# Mutating a Minibinder Against a Bacterial Cupin

The target is a cupin type-2 domain-containing protein from an Acidobacteriota bacterium, and the sequence shown may be one domain of it.

Target sequence: MWLRGLCSALALPIAAMLAGTSPASVQAQEDKPLVNLAANAKFGPAPNAPECFTIAVERGDPGSGPSVILARFAPACTAPFHWHTPSETAMIVSGSLQLQMKDGKPLVARRGDFAYLPSHHVHRATCLGAAPCLVFLSADAPFDIHWVDGAGQEISLDAALKGAKSAFPATRKPR

Starting binder, 75 residues: SEEEKKLIEELFDKLKNEAGASDEDLEKLARMFAEAKRVAAEEGDKSEYKNFLKRLLEKSAEELLEIVNAYEPPE

This is the structural model for those sequences.
């Protein structure tokens, strides 16, 4: 009776496919030397970001793991108040970037200046002057953007941009 | 263009009349427009100069003065 093998064929291929097809096995970045010339950087839109903010990915994949990017703010571009799930390490490559933490005064950072933004720490940024602002950004986990209103409630990008054109509430918790 | 000229006039008026800008500040604003126009042309983005003017006009008078004060013309 030559039908004896049919039952075993159905079980093995299905189990092997499920075990071998995990897209979640995104591995660490390839550990090789890399030189990217700035003239060759390709800036494109970032998900959930203002059109005047663009990125060029230098290493890794910001959508799925650790990454290094060049962020570009067009002149006068504002990223309204927001936070990120990962912490953010930044150095200003060029231009004058006004940074403000939600509980601090605005500061202007220029070439060589450094910023560290803890996980969930609300901040905003505006590119000052007539030239673009370029920023080196490093994050050790997938990058996201969470826009907030004056009360700290999460809002859409469109709502955040509309609110940024209006005066930000003078005080949320005076005393 | 005519739209750009109108935006420029509105920006000078805002800086002068709402922010109390000096003649020196207004000269810096004019130089900033010239540089922004040149930069947009060098990057090949036909709409960037107008978009820059619109982004500036959306700022408060205080923010616009801060942007002008931070401007350093190229050598």
């Amino acid at each position: 009776m030559w039908l004896r093998g049919l039952c075993s064929a159905l079980a093995l291929p299905i189990a092997a496919m499920l075990a071998g097809t995990s897209p979640a096995s995104v591995q660490a970045q390839e550990d090789k030397p890399l030189v990217n010339l700035a003239a060759n950087a390709k800036f494109g839109p970032a998900p959930n970001a203002p059109e005047c903010f663009t990125i060029a990915v230098e290493r890794g994949d910001p959508g799925s793991g650790p990454s290094v990017i060049l962020a570009r703010f067009a002149p006068a571009c504002t990223a309204p108040f927001h936070w990120h799930t990962p912490s953010e390490t930044a150095m200003i490559v060029s231009g004058s970037l006004q940074l403000q933490m939600k509980d601090g005064k605005p500061l202007v950072a220029r070439r060589g200046d450094f910023a560290y933004l803890p996980s969930h720490h609300v901040h905003r940024a505006t590119c000052l002057g007539a030239a673009p602002c370029l920023v080196f950004l490093s994050a050790d986990a997938p990058f996201d953007i969470h826009w907030v209103d004056g009360a700290g409630q999460e809002i859409s990008l469109d709502a955040a941009l509309k609110g940024a054109k209006s005066a930000f509430p003078a005080t949320r918790k005076p005393r | 263009s005519e739209e750009e000229k109108k935006l420029i006039e509105e920006l000078f008026d805002k800086l002068k009349n709402e922010a109390g800008a000096s003649d020196e500040d207004l000269e810096k604003l004019a130089r900033m427009f010239a540089e922004a126009k040149r930069v947009a042309a060098e990057e090949g983005d036909k709409s960037e100069y107008k978009n820059f003017l619109k982004r500036l006009l959306e700022k408060s008078a205080e923010e616009l003065l801060e942007i002008v004060n931070a401007y350093e013309p190229p050598e």

The site is built mainly from strands and loops. It includes a small-residue stretch at Pro75, Ala76 and Cys77, a loop running from Leu128 to Ala130, and the charged side chains of Arg72, Arg124 and Lys165. The binder approaches it with helices 2, 3 and 4 and the loop joining the last two.

Every structure and effect described here comes from computational prediction rather than measurement. Each round mutates the running best, initially the starting binder, and is compared with it.

## Round 1: E35Q+E63Q+E66K

The calculation disfavors E35Q+E63Q+E66K. In the binder's helix 2, Gln35 lies against target Ala130 just as glutamate did. In helix 4, however, Gln63 gives up the salt bridge to target Arg124, and Lys66 loses the hydrogen bond to target Gln98. Removing negative charge beside an arginine is a plausible cost, although the two losses cannot be separated.

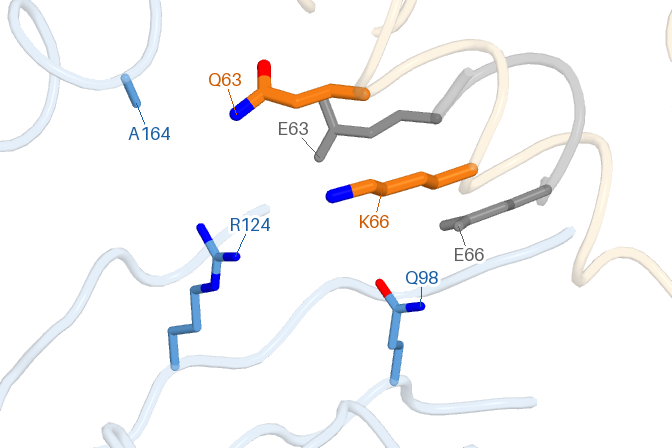
E63Q and E66K near target Gln98, Arg124 and Ala164, with old side chains in gray, new ones in orange and target residues in blue. The close-ups each come from a single predicted structure, whose polar contacts are dashed; the text counts only contacts that most of the models share.

## Round 2: L11A+R55Y+A70Y

L11A+R55Y+A70Y is strongly disfavored, and the binder can no longer be placed reliably. Its Arg55, in helix 3, had rested against target Cys52 and Ala76 while hydrogen bonding to the Pro75 backbone, a geometry that a rigid tyrosine may not reproduce. Alternatively, Tyr70 might crowd target Arg110 and Leu128, or shortening Leu11, which has no lasting target contact, might loosen the binder's fold.

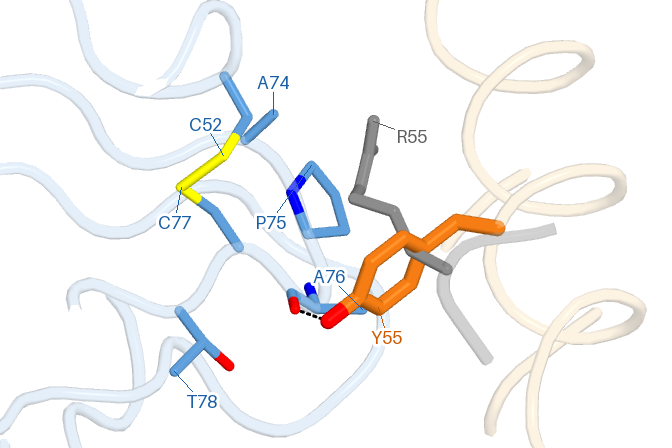
R55Y beside target Cys52 and the stretch from Ala74 to Thr78.

## Round 3: L56V

L56V is disfavored by the calculation. Leu56 in helix 3 fits against target Ala76, whereas the shorter valine only grazes it. Binder Arg55 gains contact with target Cys77, but this does not make up the difference. Because alanine projects so little, its partner probably has to supply the reach.

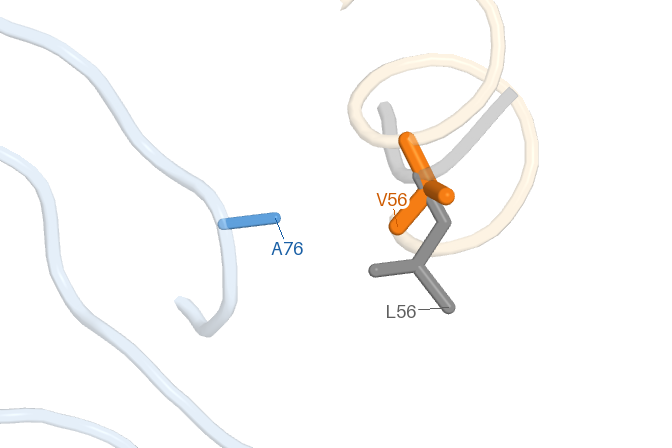
L56V opposite target Ala76.

## Round 4: K59F+I67A

The calculation favors K59F+I67A, which becomes the running best. Lys59, in the loop after helix 3, had hydrogen bonded to target Thr78 and the Ala76 backbone. Phenylalanine gives up those bonds, keeps the packing on Ala76 and extends it to Thr126, suggesting that this surface suits a broad nonpolar ring.

In helix 4, Ala67 retains little of isoleucine's contact with target Leu128. Farther along, binder Ala70 gains a backbone hydrogen bond to target Arg110, and binder Glu72 settles against the same arginine. The improvement belongs to the two mutations jointly.

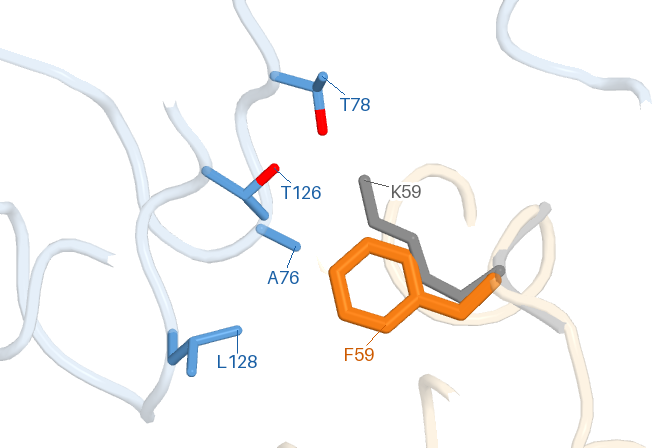
K59F among target Ala76, Thr78, Thr126 and Leu128.

## Round 5: K14V+R31K+E58R

K14V+R31K+E58R is favored and is carried forward as the running best. In helix 3, Glu58 had leaned on target Lys165, and arginine now contacts both Lys165 and Phe168. This brings positive charges together, so the extra packing may offset some repulsion. Elsewhere in the binder, Val14 brushes target Arg172, Lys31 stays off the interface, and Met32 makes contact with target Ala130. No single mutation can be credited.

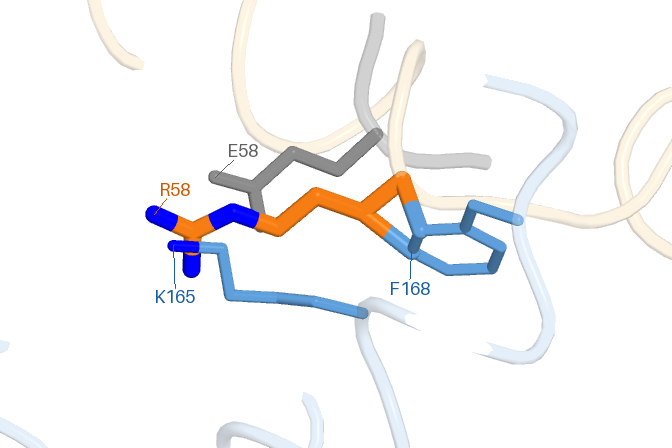
E58R with target Lys165 and Phe168.

## Round 6: S60F

S60F is heavily disfavored, leaving no dependable model of the complex. Binder Ser60 sits in the loop before helix 4, in faint contact with target Ala167, Phe168 and Arg172. A large ring may not fit there, or the loop may need serine to hold its shape.

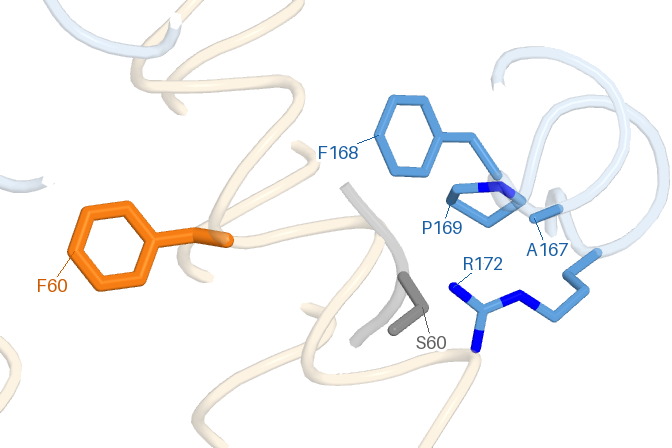
S60F laid onto the earlier design's pose, near target Ala167, Phe168, Pro169 and Arg172.

## Round 7: A61V+A67L

The calculation goes against A61V+A67L. Both mutations enlarge side chains in helix 4, yet Val61 loses a slight contact with target Arg172, and Leu67 merely skims target Ala76 and Leu128. The binder shifts, losing its Met32 contact with target Ala130 and its Ala70 hydrogen bond to target Arg110. The added bulk seems to displace the helix without improving its fit.

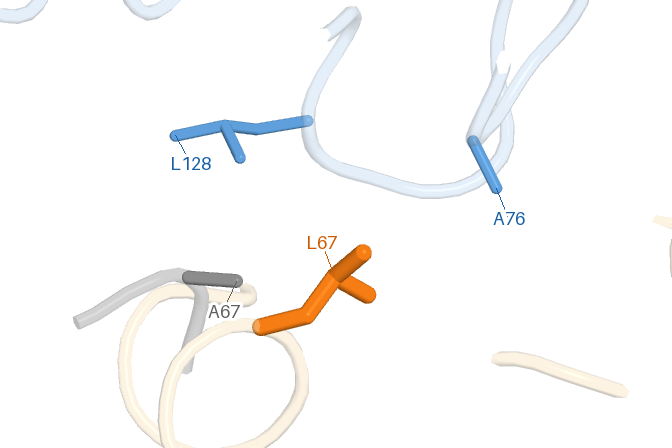
A67L near target Ala76 and Leu128.

## Round 8: L57I+A70D

L57I+A70D is disfavored. In helix 4, Asp70 forms a hydrogen bond with target Ser96 and a salt bridge with Arg110, replacing alanine's backbone bond. Meanwhile, binder Glu72 loses the salt bridge it makes with Arg110 in the running best, so the two acids may compete for one partner.

In helix 3, Ile57 drops leucine's light contact with target Phe168 and Pro169. The binder moves, bringing its Phe59 and Ala67 onto target Leu128 and letting its Arg58 bond to the target's Ala164 backbone. New contacts thus do not guarantee a better prediction.

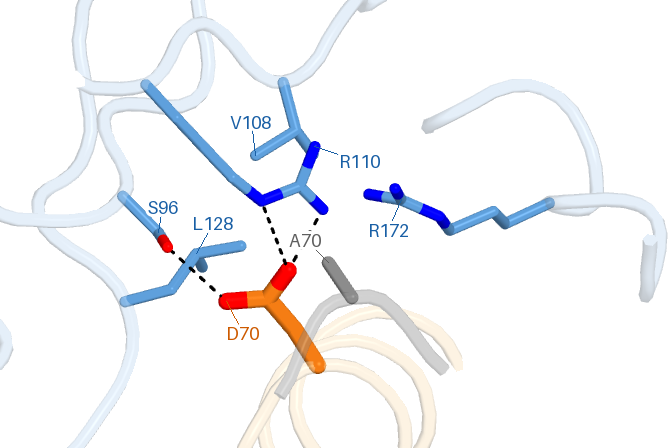
A70D with target Ser96, Val108, Arg110, Leu128 and Arg172.

## Round 9: E10D

The calculation is indifferent to E10D, and the running best stands. Neither acid at this helix 1 position holds a contact with the target, and the charge is conserved.

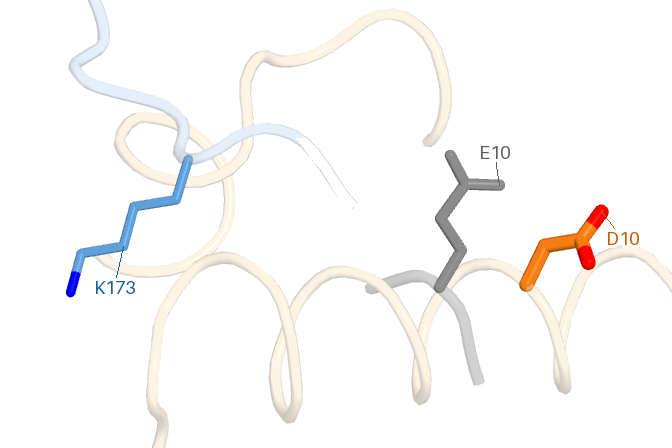
E10D shown with target Lys173.

## Round 10: D13W

D13W is neither favored nor disfavored, and it is not kept. Asp13 in helix 1 has only a marginal contact with target Lys173, and tryptophan finds no stable partner. A large ring seems to offer little where it has no surface to cover.

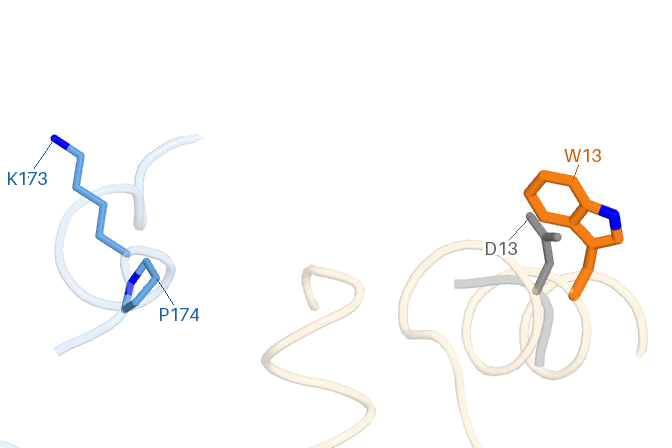
D13W shown with target Lys173 and Pro174.

## Round 11: R58V+E72S

R58V+E72S is disfavored by the calculation. Binder Val58 still meets target Lys165 but no longer reaches Phe168. In the binder's terminal loop, Ser72 cannot maintain glutamate's packing or salt bridge with target Arg110, and the pose changes. Either loss could outweigh any relief of repulsion at Lys165.

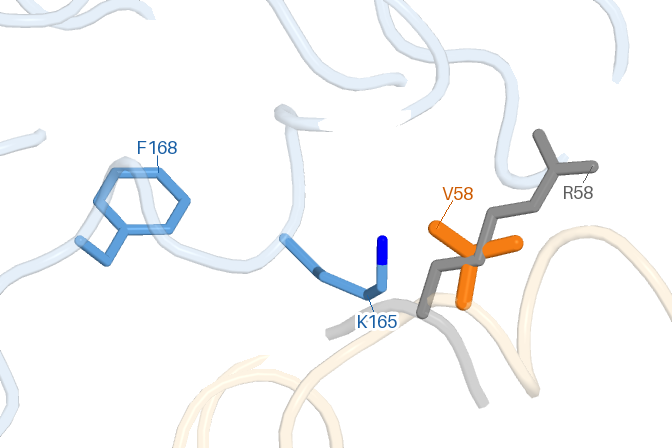
R58V beside target Lys165 and Phe168.

## Round 12: E66Y

The calculation favors E66Y, making it the running best. Glu66 in helix 4 had hydrogen bonded to target Gln98. Tyrosine spreads across target Gln98, Pro106, Val108 and Leu128 and hydrogen bonds to the Pro106 backbone, although binder Met32 loses touch with target Ala130. This mutation is tested alone, so the gain is its own. The likely reason is that a ring covers this largely nonpolar patch while its hydroxyl still finds a polar partner.

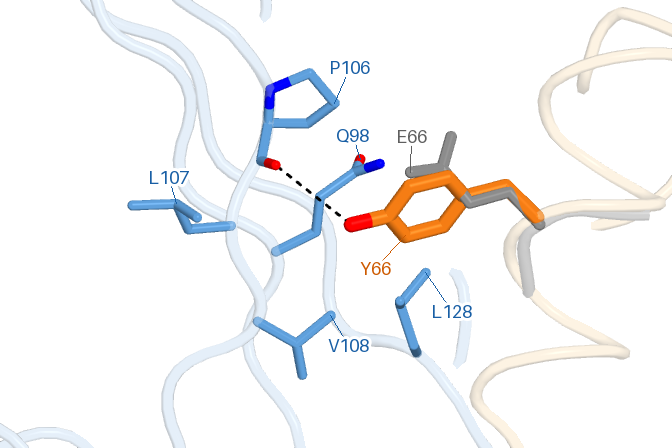
E66Y with target Gln98, Pro106, Leu107, Val108 and Leu128.

## Round 13: E48I+F59I

E48I+F59I is sharply disfavored, with no trustworthy placement of the binder. Glu48 in helix 3 had only glancing contact with target Ala74 and Pro75, while binder Phe59 covered target Ala76 and Thr126. Losing the ring is the more obvious suspect, since branched isoleucine lacks its flat face, but E48I may contribute.

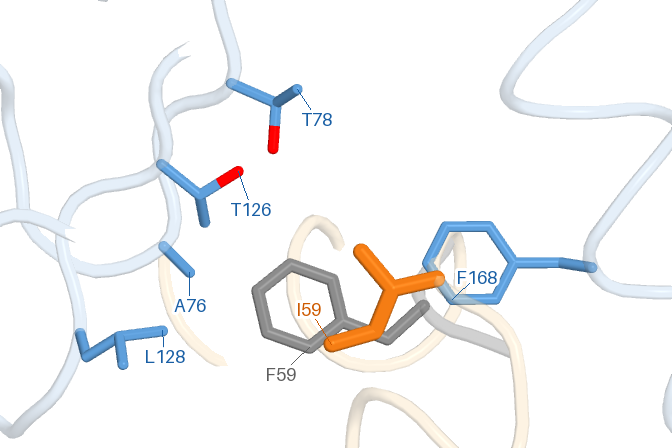
F59I laid onto the earlier design's pose, with target Ala76, Thr78, Thr126, Leu128 and Phe168.

## Round 14: E18Y+L57S+F59L

The calculation strongly disfavors E18Y+L57S+F59L. Binder Leu59 leaves target Ala76 and Thr126 and only brushes Thr78 and Lys165. Binder Tyr66 also comes off target Val108 and Leu128, though binder Ala70 now meets Leu128. The new Tyr18 in helix 1 and Ser57 in helix 3 make only slight target contacts. Together with round 13, this suggests that aliphatic side chains replace Phe59 poorly, though neither round isolates that position.

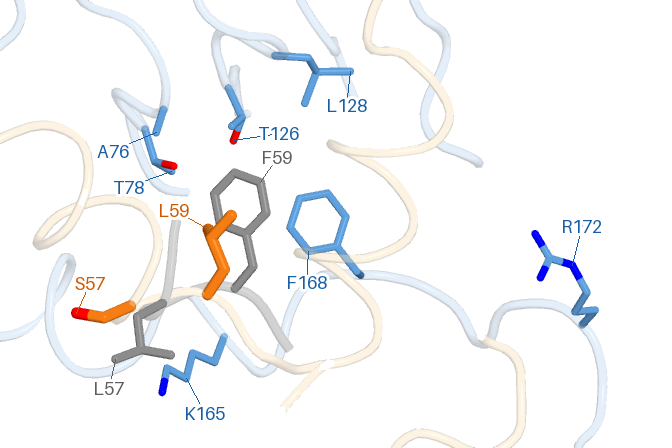
F59L and L57S with target Ala76, Thr78, Thr126, Leu128, Lys165, Phe168 and Arg172.

## Round 15: Y71F

Y71F is disfavored. Tyr71, just past helix 4, rests on target Gly129, whereas phenylalanine makes only weak contact with Gly129 and Ala130. The mutation removes just a hydroxyl, which may help seat the ring, although no hydrogen bond to the target is seen.

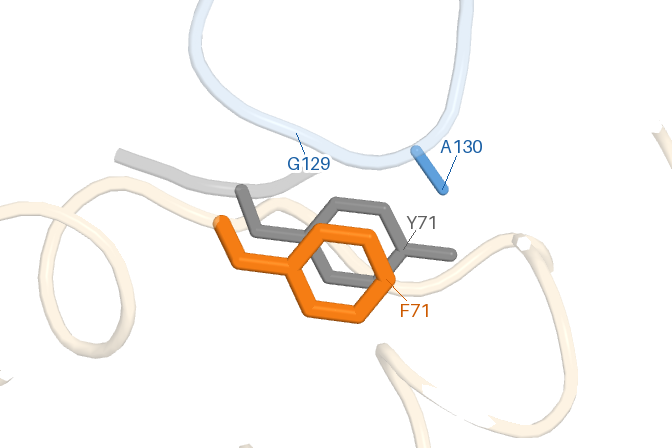
Y71F near target Gly129 and Ala130.

## Round 16: E10L+L57P

E10L+L57P is disfavored by a wide margin. Neither binder position has a persistent target contact before or after, so contacts do not explain the result. Proline lacks a backbone amide hydrogen and may distort helix 3 close to the interface residues Arg55, Leu56 and Phe59.

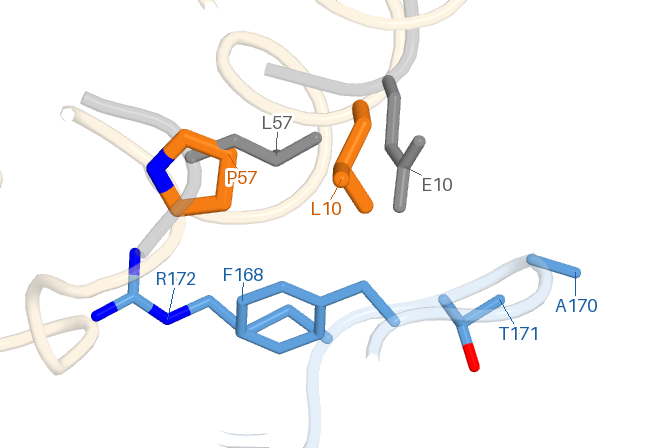
L57P and E10L shown with target Phe168, Ala170, Thr171 and Arg172.

## Round 17: L56M+L57V

L56M+L57V makes no appreciable difference to the calculation and is not adopted. In helix 3, Met56 preserves the packing on target Ala76, and Val57 stays clear of the target as leucine did. Methionine appears to provide the reach that valine lacked at position 56 in round 3.

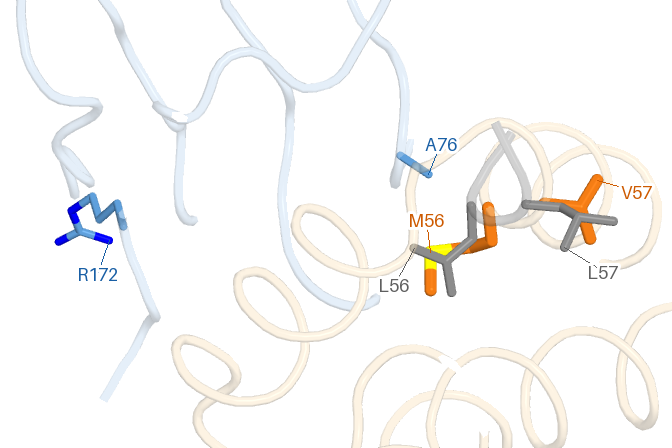
L56M and L57V with target Ala76 and Arg172.

## The resulting design

The best design overall comes from round 12 and carries K14V+R31K+E58R+K59F+E66Y+I67A. The calculation favors it greatly over the starting binder and models its interface with confidence.

Final sequence: SEEEKKLIEELFDVLKNEAGASDEDLEKLAKMFAEAKRVAAEEGDKSEYKNFLKRLLRFSAEELLYAVNAYEPPE

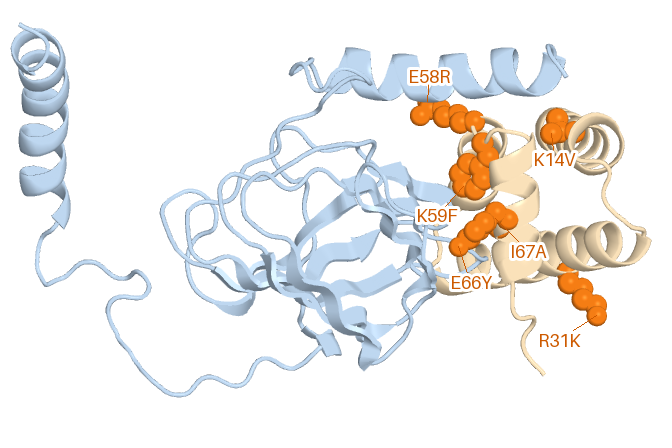
The whole final complex, with the target in pale blue, the binder in pale orange and side chains that differ from the start as orange spheres.

## What this target wants from a binder

The predictions favor close packing around target Ala76, supplied by binder Phe52, Arg55, Leu56 and Phe59. Position 56 appears to need a nonpolar side chain as long as leucine or methionine. Position 59 does best with a ring spanning target Ala76 and Thr126, while Arg55 adds a hydrogen bond to the target's Pro75 backbone.

The best-isolated preferences are for tyrosine at binder position 66, covering target Pro106, Val108 and Leu128, and at position 71, against target Gly129. Binder Glu35 and Ala36 flank that loop at target Ala130.

Around this packing, binder Glu43, Glu63 and Glu72 pair with target Arg72, Arg124 and Arg110, respectively, and the backbone of binder Ala70 also engages Arg110. Glu43 is untested, but both rounds that remove one of the other acids are disfavored.

The predictions argue against a large ring at binder position 60 and valine at 56. With less certainty, because other mutations accompany them, they also argue against proline in helix 3, aliphatic replacements at 59, tyrosine at 55 and larger side chains at 61, 67 or 70.